# Mutating a minibinder against a stress-response A/B barrel protein

The binder covered a mostly helical patch on a stress-response A/B barrel domain-containing protein from Planctomycetota. Methionine, proline, glycine and alanine gave the patch a nonpolar center, with threonines and charged side chains around it.

Target sequence: METLVMKKNPTWSLVISAMALTACLVGCATPQTPFDPGRVNHVVLITLEDPSEAEALQTDCDTMLSTIPSVTVYACGPHVETGRSKAVEADYTLGLLVCFRDMAGYSAYLEHPGHVALLEKWKSRFSALTIYDVGNDPSTE

Starting minibinder, 71 residues: SVFDYIFYELSKKSIGDLSDDDYRRFMSMLREWYRENGENASDTDRRKYKSAVQVLNVYREKQQEKRRRRR

This is the structural model for those sequences.
Amino acid sequence: METLVMKKNPTWSLVISAMALTACLVGCATPQTPFDPGRVNHVVLITLEDPSEAEALQTDCDTMLSTIPSVTVYACGPHVETGRSKAVEADYTLGLLVCFRDMAGYSAYLEHPGHVALLEKWKSRFSALTIYDVGNDPSTE
Amino acid sequence: SVFDYIFYELSKKSIGDLSDDDYRRFMSMLREWYRENGENASDTDRRKYKSAVQVLNVYREKQQEKRRRRR
């Protein structure tokens, strides 16, 4: 008669399945939130008069710029060789990516004492500065 | 936070115009923060501390340079 206990309460099986299915459906139904760096993505390619100062500049950028409150994404470093040299700009000392939610965040960054201090310390040591301000409009998406 | 306060106060000044009194006051605030928090601070707060000290010293150096050039 123990075998008839295998007719185990079908309600238990349905409850377990419903709970698992409900959790699955909630997870699957939840909209994906794609990564959004913000509307203004500031790219700077810096060339130094003395390239041996690259590490010191990167250290100062990492310290003084990355902690500015309006910065949503920060990356800084030398050129990375990817094997696509024909299409890739490689003639610079240090690249900087700084993203902002909007123009107000960008303006706040430009005025921030960390940004002011960095430029006052380094601006005379730049031989070239190339800047791309890249839009990102999430209007319909 | 002590960092937000210091940066806000610095933002009201041109880089060459930090007073000696304000420099000493802000450095004292940073030293006190480090004494109370430095051993257990998060990596984020350690970076903010380093940033505040370094920025404040650049403001100080430019103020001293401005004084020398004025004679």

All structures and binding effects described here came from computation, not measurement.

At the start, the binder's third helix lay across two stretches of the target, D60 to T67 and P113 to E120. Its first helix and the following loop added contacts to the target's H112, P113, V116 and E120. Each mutant was made from the best design so far, called the baseline, and all mutations were in the binder.

## 1. Q54G and K62I

In helix 3, Q54 hydrogen-bonded to target D60 and lay against M64, while K62 rested on target E120 and hydrogen-bonded to its backbone. By the model's reckoning, the double mutant was a far weaker binder than the baseline. No reliable bound arrangement emerged. Neither replacement can make a side-chain hydrogen bond, and glycine may also have loosened the helix, but these effects could not be separated.

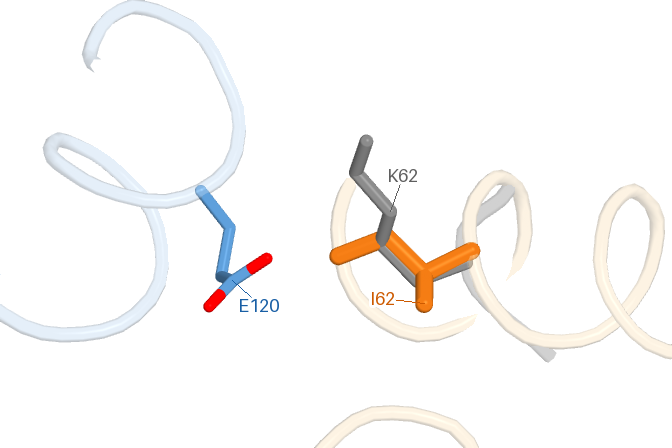
K62I laid onto the baseline pose near target E120, with the old side chain gray, the new one orange and the target's residue blue. Throughout, dashed lines are the polar contacts of just the one model drawn; only those that persist from model to model count as bonds in the text.

## 2. L10V and S51K

L10, in helix 1, touched target P113. S51, in helix 3, sat against target T63 and hydrogen-bonded to its backbone. The predicted effect of this pair was a sharp drop in affinity. The model could not place the mutant with confidence. Lysine may have been too long for a site so near the target's backbone, and valine may have fallen short of the proline.

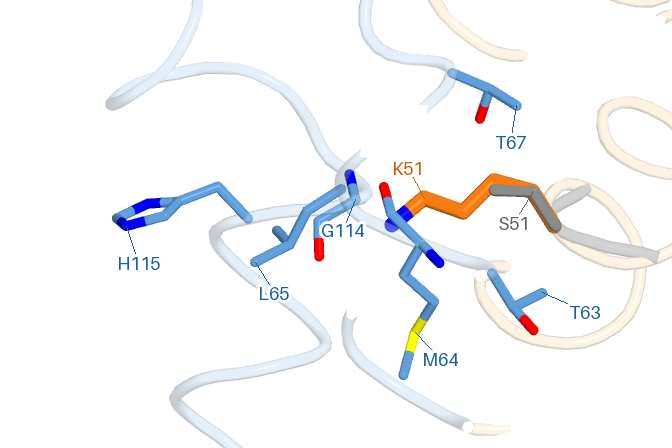
S51K laid onto the baseline pose among target T63, M64, L65, T67, G114 and H115.

## 3. E9Q

E9, in helix 1, had no lasting contact with the target. Relative to the baseline, E9Q seemed to leave predicted complex formation about the same, and it was not kept. Q9 also stayed clear of the target, which probably explained why removing the charge mattered little. Elsewhere, binder Y59 picked up a contact with target A117, without evident benefit.

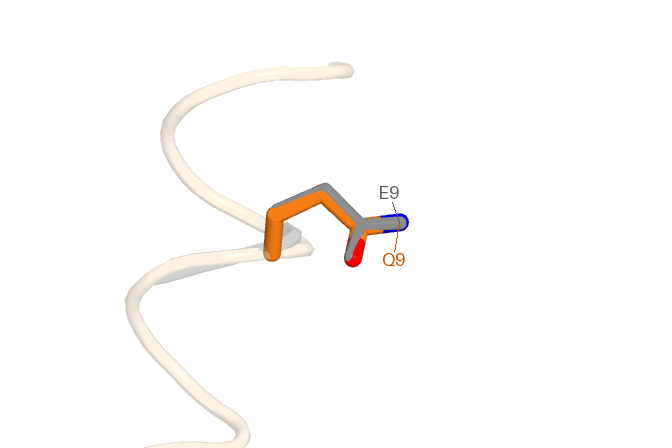
E9Q, with no target residue close enough to draw.

## 4. S51L

This mutation alone replaced the serine that hydrogen-bonded to the backbone of target T63. Once S51L was introduced, the design became a much weaker binder in the model. It had no well-defined position on the target. Leucine both removes the hydroxyl and adds bulk, so the site appeared to need a small side chain, a hydrogen bond, or both.

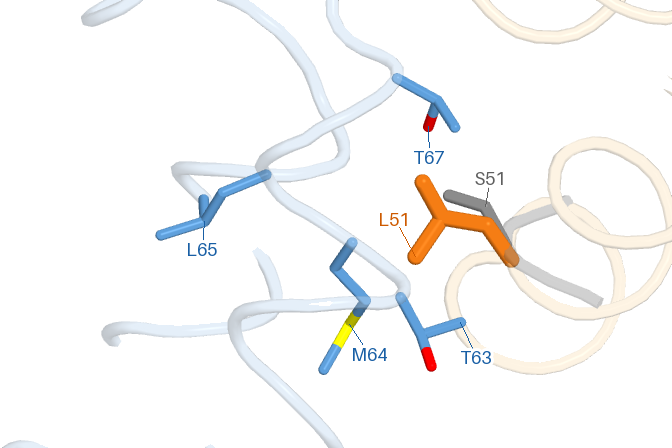
S51L superimposed on the baseline pose beside target T63, M64, L65 and T67.

## 5. S11V and K50R

S11, in helix 1, lay against target P113, and K50, in helix 3, against target T63. The computed outcome was a greatly destabilized complex, with no dependable structure to inspect. Valine branches close to the backbone and might have crowded the proline, while arginine kept the charge but carried a broader tip. Either mutation could have been responsible.

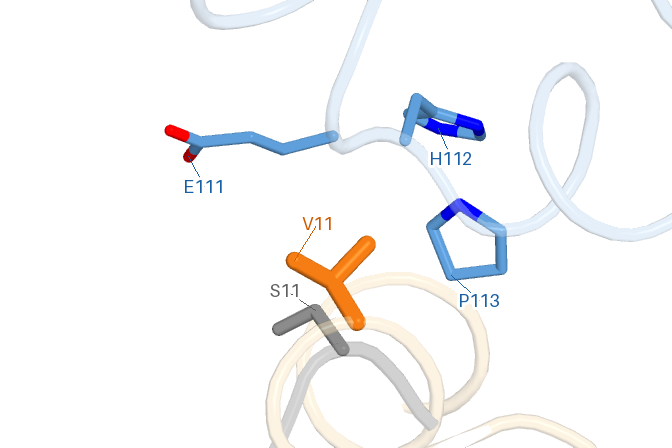
S11V laid onto the baseline pose near target E111, H112 and P113.

## 6. F7Q and S51W

F7, in helix 1, covered target H112 and P113, and S51 held its hydrogen bond to target T63. As the model judged it, this mutant bound far more weakly than the baseline. Its placement was uncertain. A large indole replacing serine fitted the crowding suspected with lysine and leucine, although F7Q could have contributed.

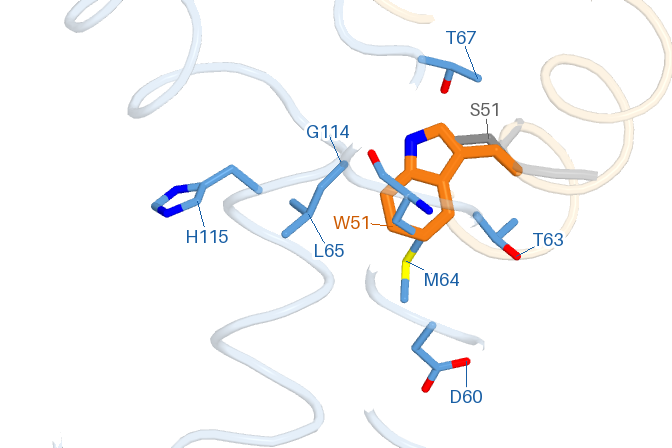
S51W superimposed on the baseline pose among target D60, T63, M64, L65, T67, G114 and H115.

## 7. F7T

The aromatic ring that met target H112 and P113 was exchanged for a small, partly polar side chain. This left predicted affinity roughly unchanged, and the baseline stood. T7 touched the same two residues. Binder S51 gained a hydrogen bond to target T67 and binder Y59 reached target A117, while binder K48 lost its contact with target T67. The ring therefore seemed dispensable.

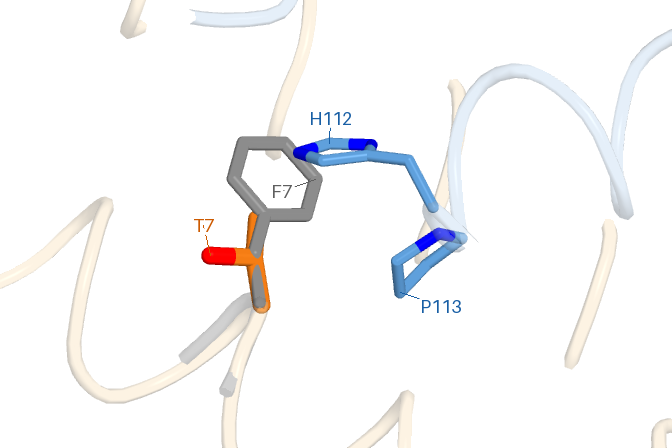
F7T beside target H112 and P113.

## 8. R47E and V55L

In helix 3, R47 only grazed target T63 and T67, whereas V55 nestled among target M64, P113, G114 and A117. Compared with the baseline, the pair seemed to strongly disfavor complex formation in the model.

The binder adopted a different pose. E47 formed a salt bridge and a backbone hydrogen bond with target K121, but also approached the like charge of target D60. L55 kept the valine's partners except target G114. The charge reversal or the extra bulk could have displaced the binder, and the new salt bridge evidently did not compensate.

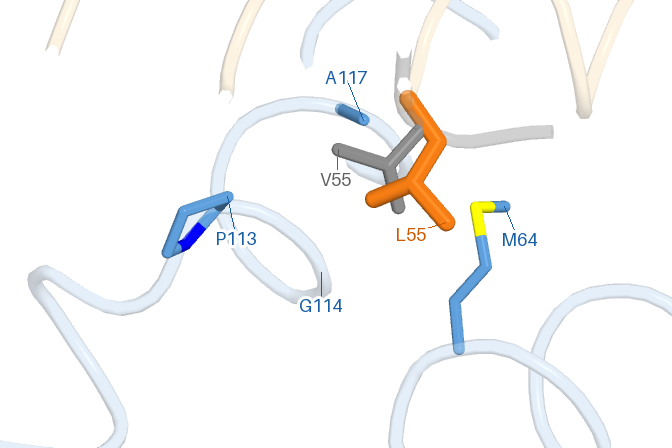
V55L with target M64, P113, G114 and A117.

## 9. K62I

Here K62 was changed on its own, removing the lysine that lay along target E120 and bonded to its backbone. With K62I in place, the design became a far weaker predicted binder. No convincing complex was found. This mutation was thus enough for a loss like that of mutant 1, probably because isoleucine lacks both lysine's reach and its charged, hydrogen-bonding tip.

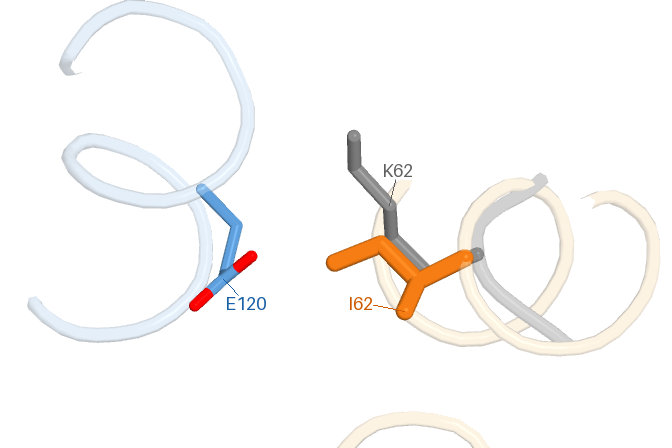
K62I laid onto the baseline pose next to target E120.

## 10. D45E and Q54L

D45, in helix 3, made no persistent target contact, while Q54 engaged target D60 and M64. The modelled outcome was severe destabilization of the complex, and the bound geometry was left unresolved. Leucine could in principle suit the methionine but cannot donate a hydrogen bond to the aspartate. That made Q54L the likelier cause, though it was not tested alone.

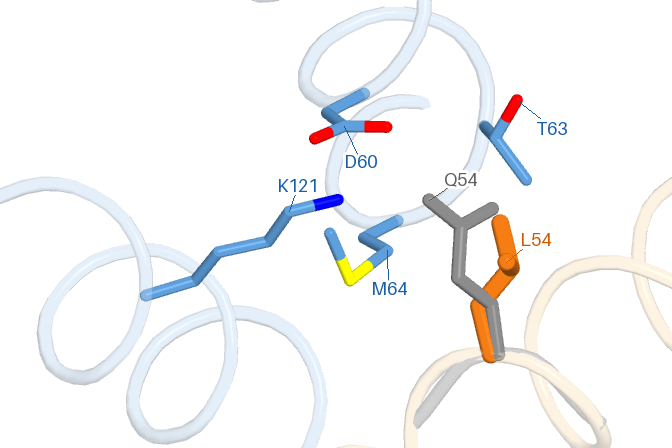
Q54L superimposed on the baseline pose near target D60, T63, M64 and K121.

## 11. V55I and Y59L

V55 occupied the target's nonpolar center, and Y59, one helical turn along, touched target P113. By the model's estimate, this mutant was a much weaker binder than the baseline. It could not be positioned reliably. Both enlargements of V55 had now accompanied large losses, suggesting a tight fit there, but each had come with a second mutation.

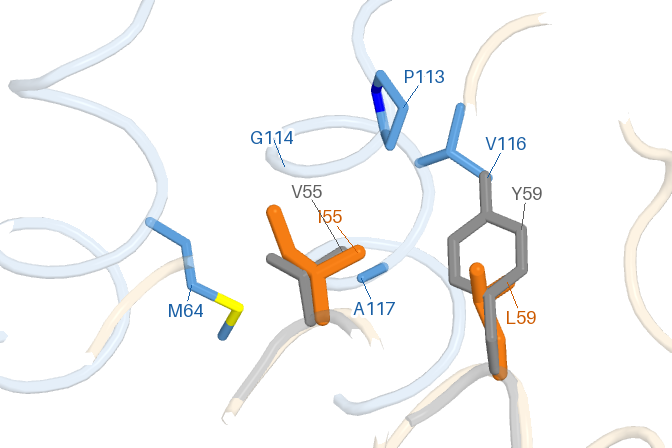
V55I and Y59L laid onto the baseline pose with target M64, P113, G114, V116 and A117.

## 12. Y59F and K62R

Y59 leaned on target P113, and K62 reached the backbone of target E120. Together, these conservative mutations lowered predicted affinity. F59 still met the proline. R62 stayed against target E120 and formed a salt bridge with it, but the backbone hydrogen bond was gone. That bond may have been worth more than an exposed charge pair, or the tyrosine hydroxyl may have mattered.

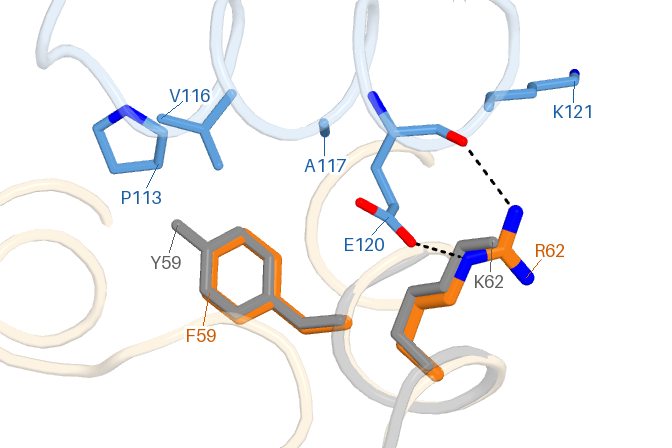
Y59F and K62R with target P113, V116, A117, E120 and K121.

## 13. L10P and R47K

L10 rested on target P113, and R47 brushed target T63 and T67. Relative to the baseline, the pair seemed to disfavor computed complex formation. P10 had no steady contact with the target, while K47 only skimmed target T63, S66 and T67. Proline was the more plausible cause, since it gave up a nonpolar contact and tends to disrupt helices, but its effect was not isolated.

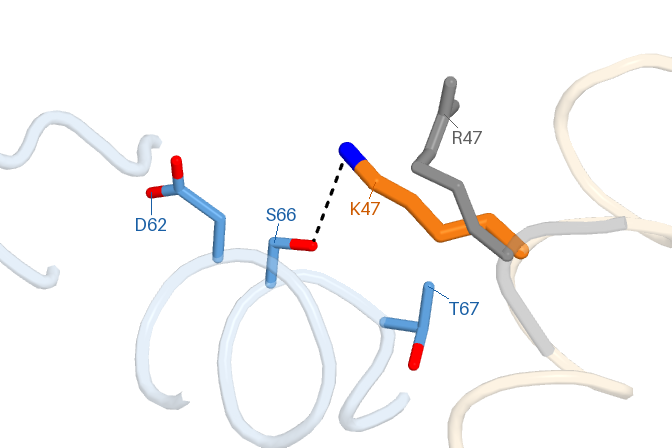
R47K near target D62, S66 and T67.

## 14. K50N and R70Q

K50 lay against target T63, while R70, near the end of helix 3, had no regular partner on the target. Once both mutations were introduced, the design became a tighter predicted binder, and it was adopted as the baseline.

N50 made only glancing contact with target T63. Binder Q54 now lay against that threonine, and binder S51 no longer did, although its hydrogen bond remained. Binder Y59 gained target A117, a contact also seen in mutants 3 and 7 without benefit. The shorter asparagine may have let the helix settle, or removing two positive charges may have eased repulsion within this very basic helix. Neither mutation could be credited alone.

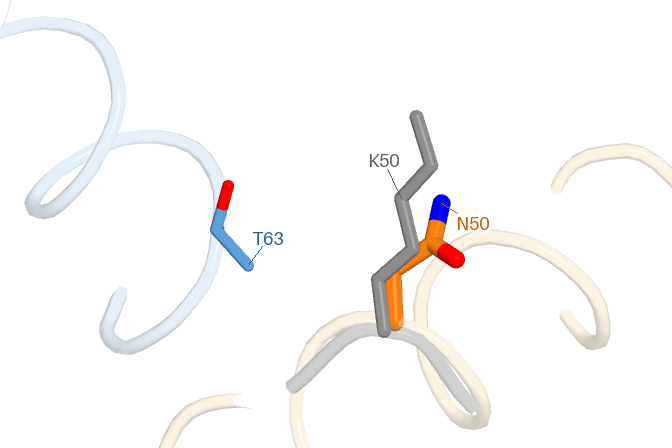
K50N beside target T63.

## 15. E39A and T44R

Neither E39, in a loop, nor T44, in helix 3, consistently touched the target. The predicted outcome was a complex about as stable as the new baseline's, so the pair was not carried forward. A39 and R44 formed no steady contacts either, suggesting that both positions lay outside the working interface.

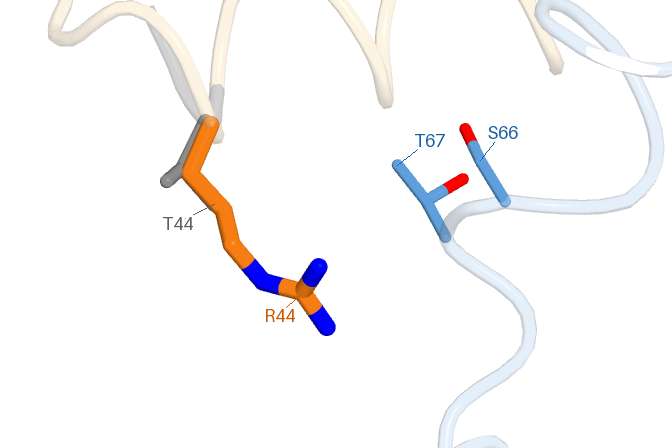
T44R with target S66 and T67.

## 16. G16D

G16 sat in the loop after helix 1, next to binder I15, and had no stable target contact. By the model's reckoning, the G16D mutant was a stronger binder than the baseline, which it replaced, retaining K50N and R70Q. D16 did not engage the target, but its neighbor I15 gained a contact with target A117. Aspartate is less flexible than glycine and may have steadied the loop in a useful shape, though the contacts did not establish this.

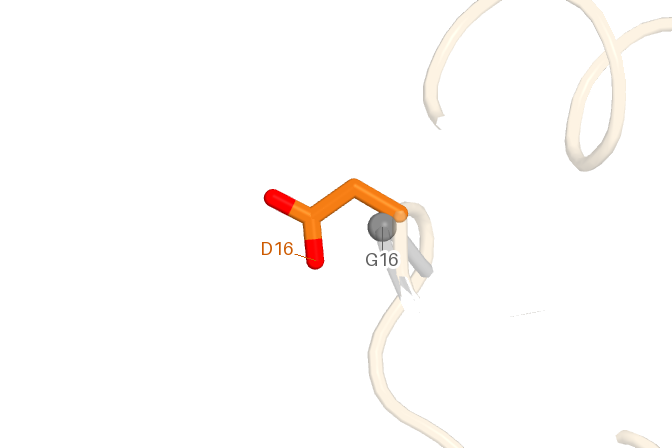
G16D, with no target residue near enough to be shown.

## 17. T44R and K48E

T44 had no lasting target contact, while K48, a turn further along helix 3, lay against target T67. The pair lowered computed affinity steeply and left no trustworthy pose. Because T44R had been tolerated in mutant 15, suspicion fell on the charge reversal at position 48.

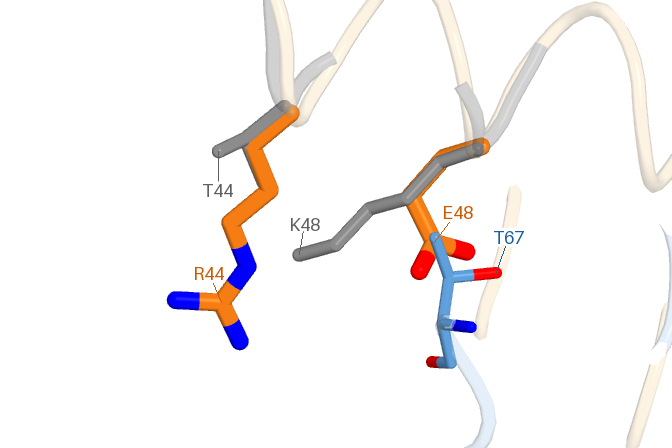
K48E and T44R laid onto the baseline pose near target T67.

## 18. K48E

The lysine beside target T67 was changed alone. Relative to the baseline, K48E seemed to strongly disfavor predicted complex formation. The model again found no clear binding arrangement, so T44R was not needed for the loss. Mutant 7 had shed the same threonine contact without penalty, which suggested that charge mattered more than packing here. The contacts themselves did not show why.

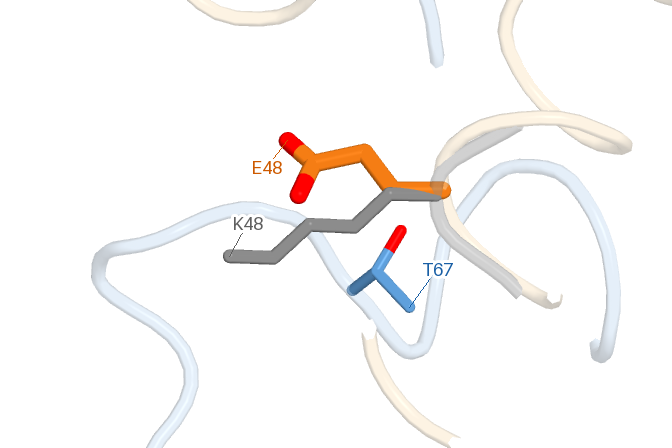
K48E superimposed on the baseline pose beside target T67.

## The final design

The best design was mutant 16, which carried G16D, K50N and R70Q. It was predicted to bind better than the starting design, and its interface was modelled with confidence.

Final sequence: SVFDYIFYELSKKSIDDLSDDDYRRFMSMLREWYRENGENASDTDRRKYNSAVQVLNVYREKQQEKRRRQR

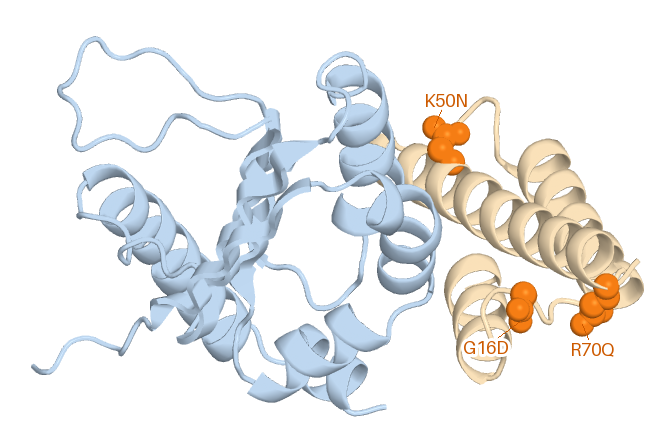
The whole final complex, with the target pale blue, the binder pale orange and the side chains of G16D, K50N and R70Q as orange spheres.

## What this target wants from a binder

The predictions favored a helix that set a compact nonpolar side chain, V55, against target M64, P113, G114 and A117, with V58 and Y59 extending that contact. Around it they favored hydrogen-bonding side chains of suitable length: a small serine at 51 for the backbone of target T63, glutamine at 54 for target D60, and lysine at 62 for the backbone of target E120. Lysine was also preferred to glutamate at 48, beside target T67. Binder positions 7, 10 and 11 gathered around target P113, with either phenylalanine or threonine serving at 7, and binder I15 supplied a nonpolar contact from the loop.

The clearest things to avoid were leucine at 51, isoleucine at 62 and glutamate at 48, each of which caused a large predicted loss alone. Paired mutations argued less directly against other bulky residues at 51, enlarging V55, removing the amide of Q54, and disturbing L10 or S11. New salt bridges did not guarantee improvement. The computed gains came from keeping the central residues and changing the periphery, with aspartate at loop position 16 and the combination of neutral amides at 50 and 70.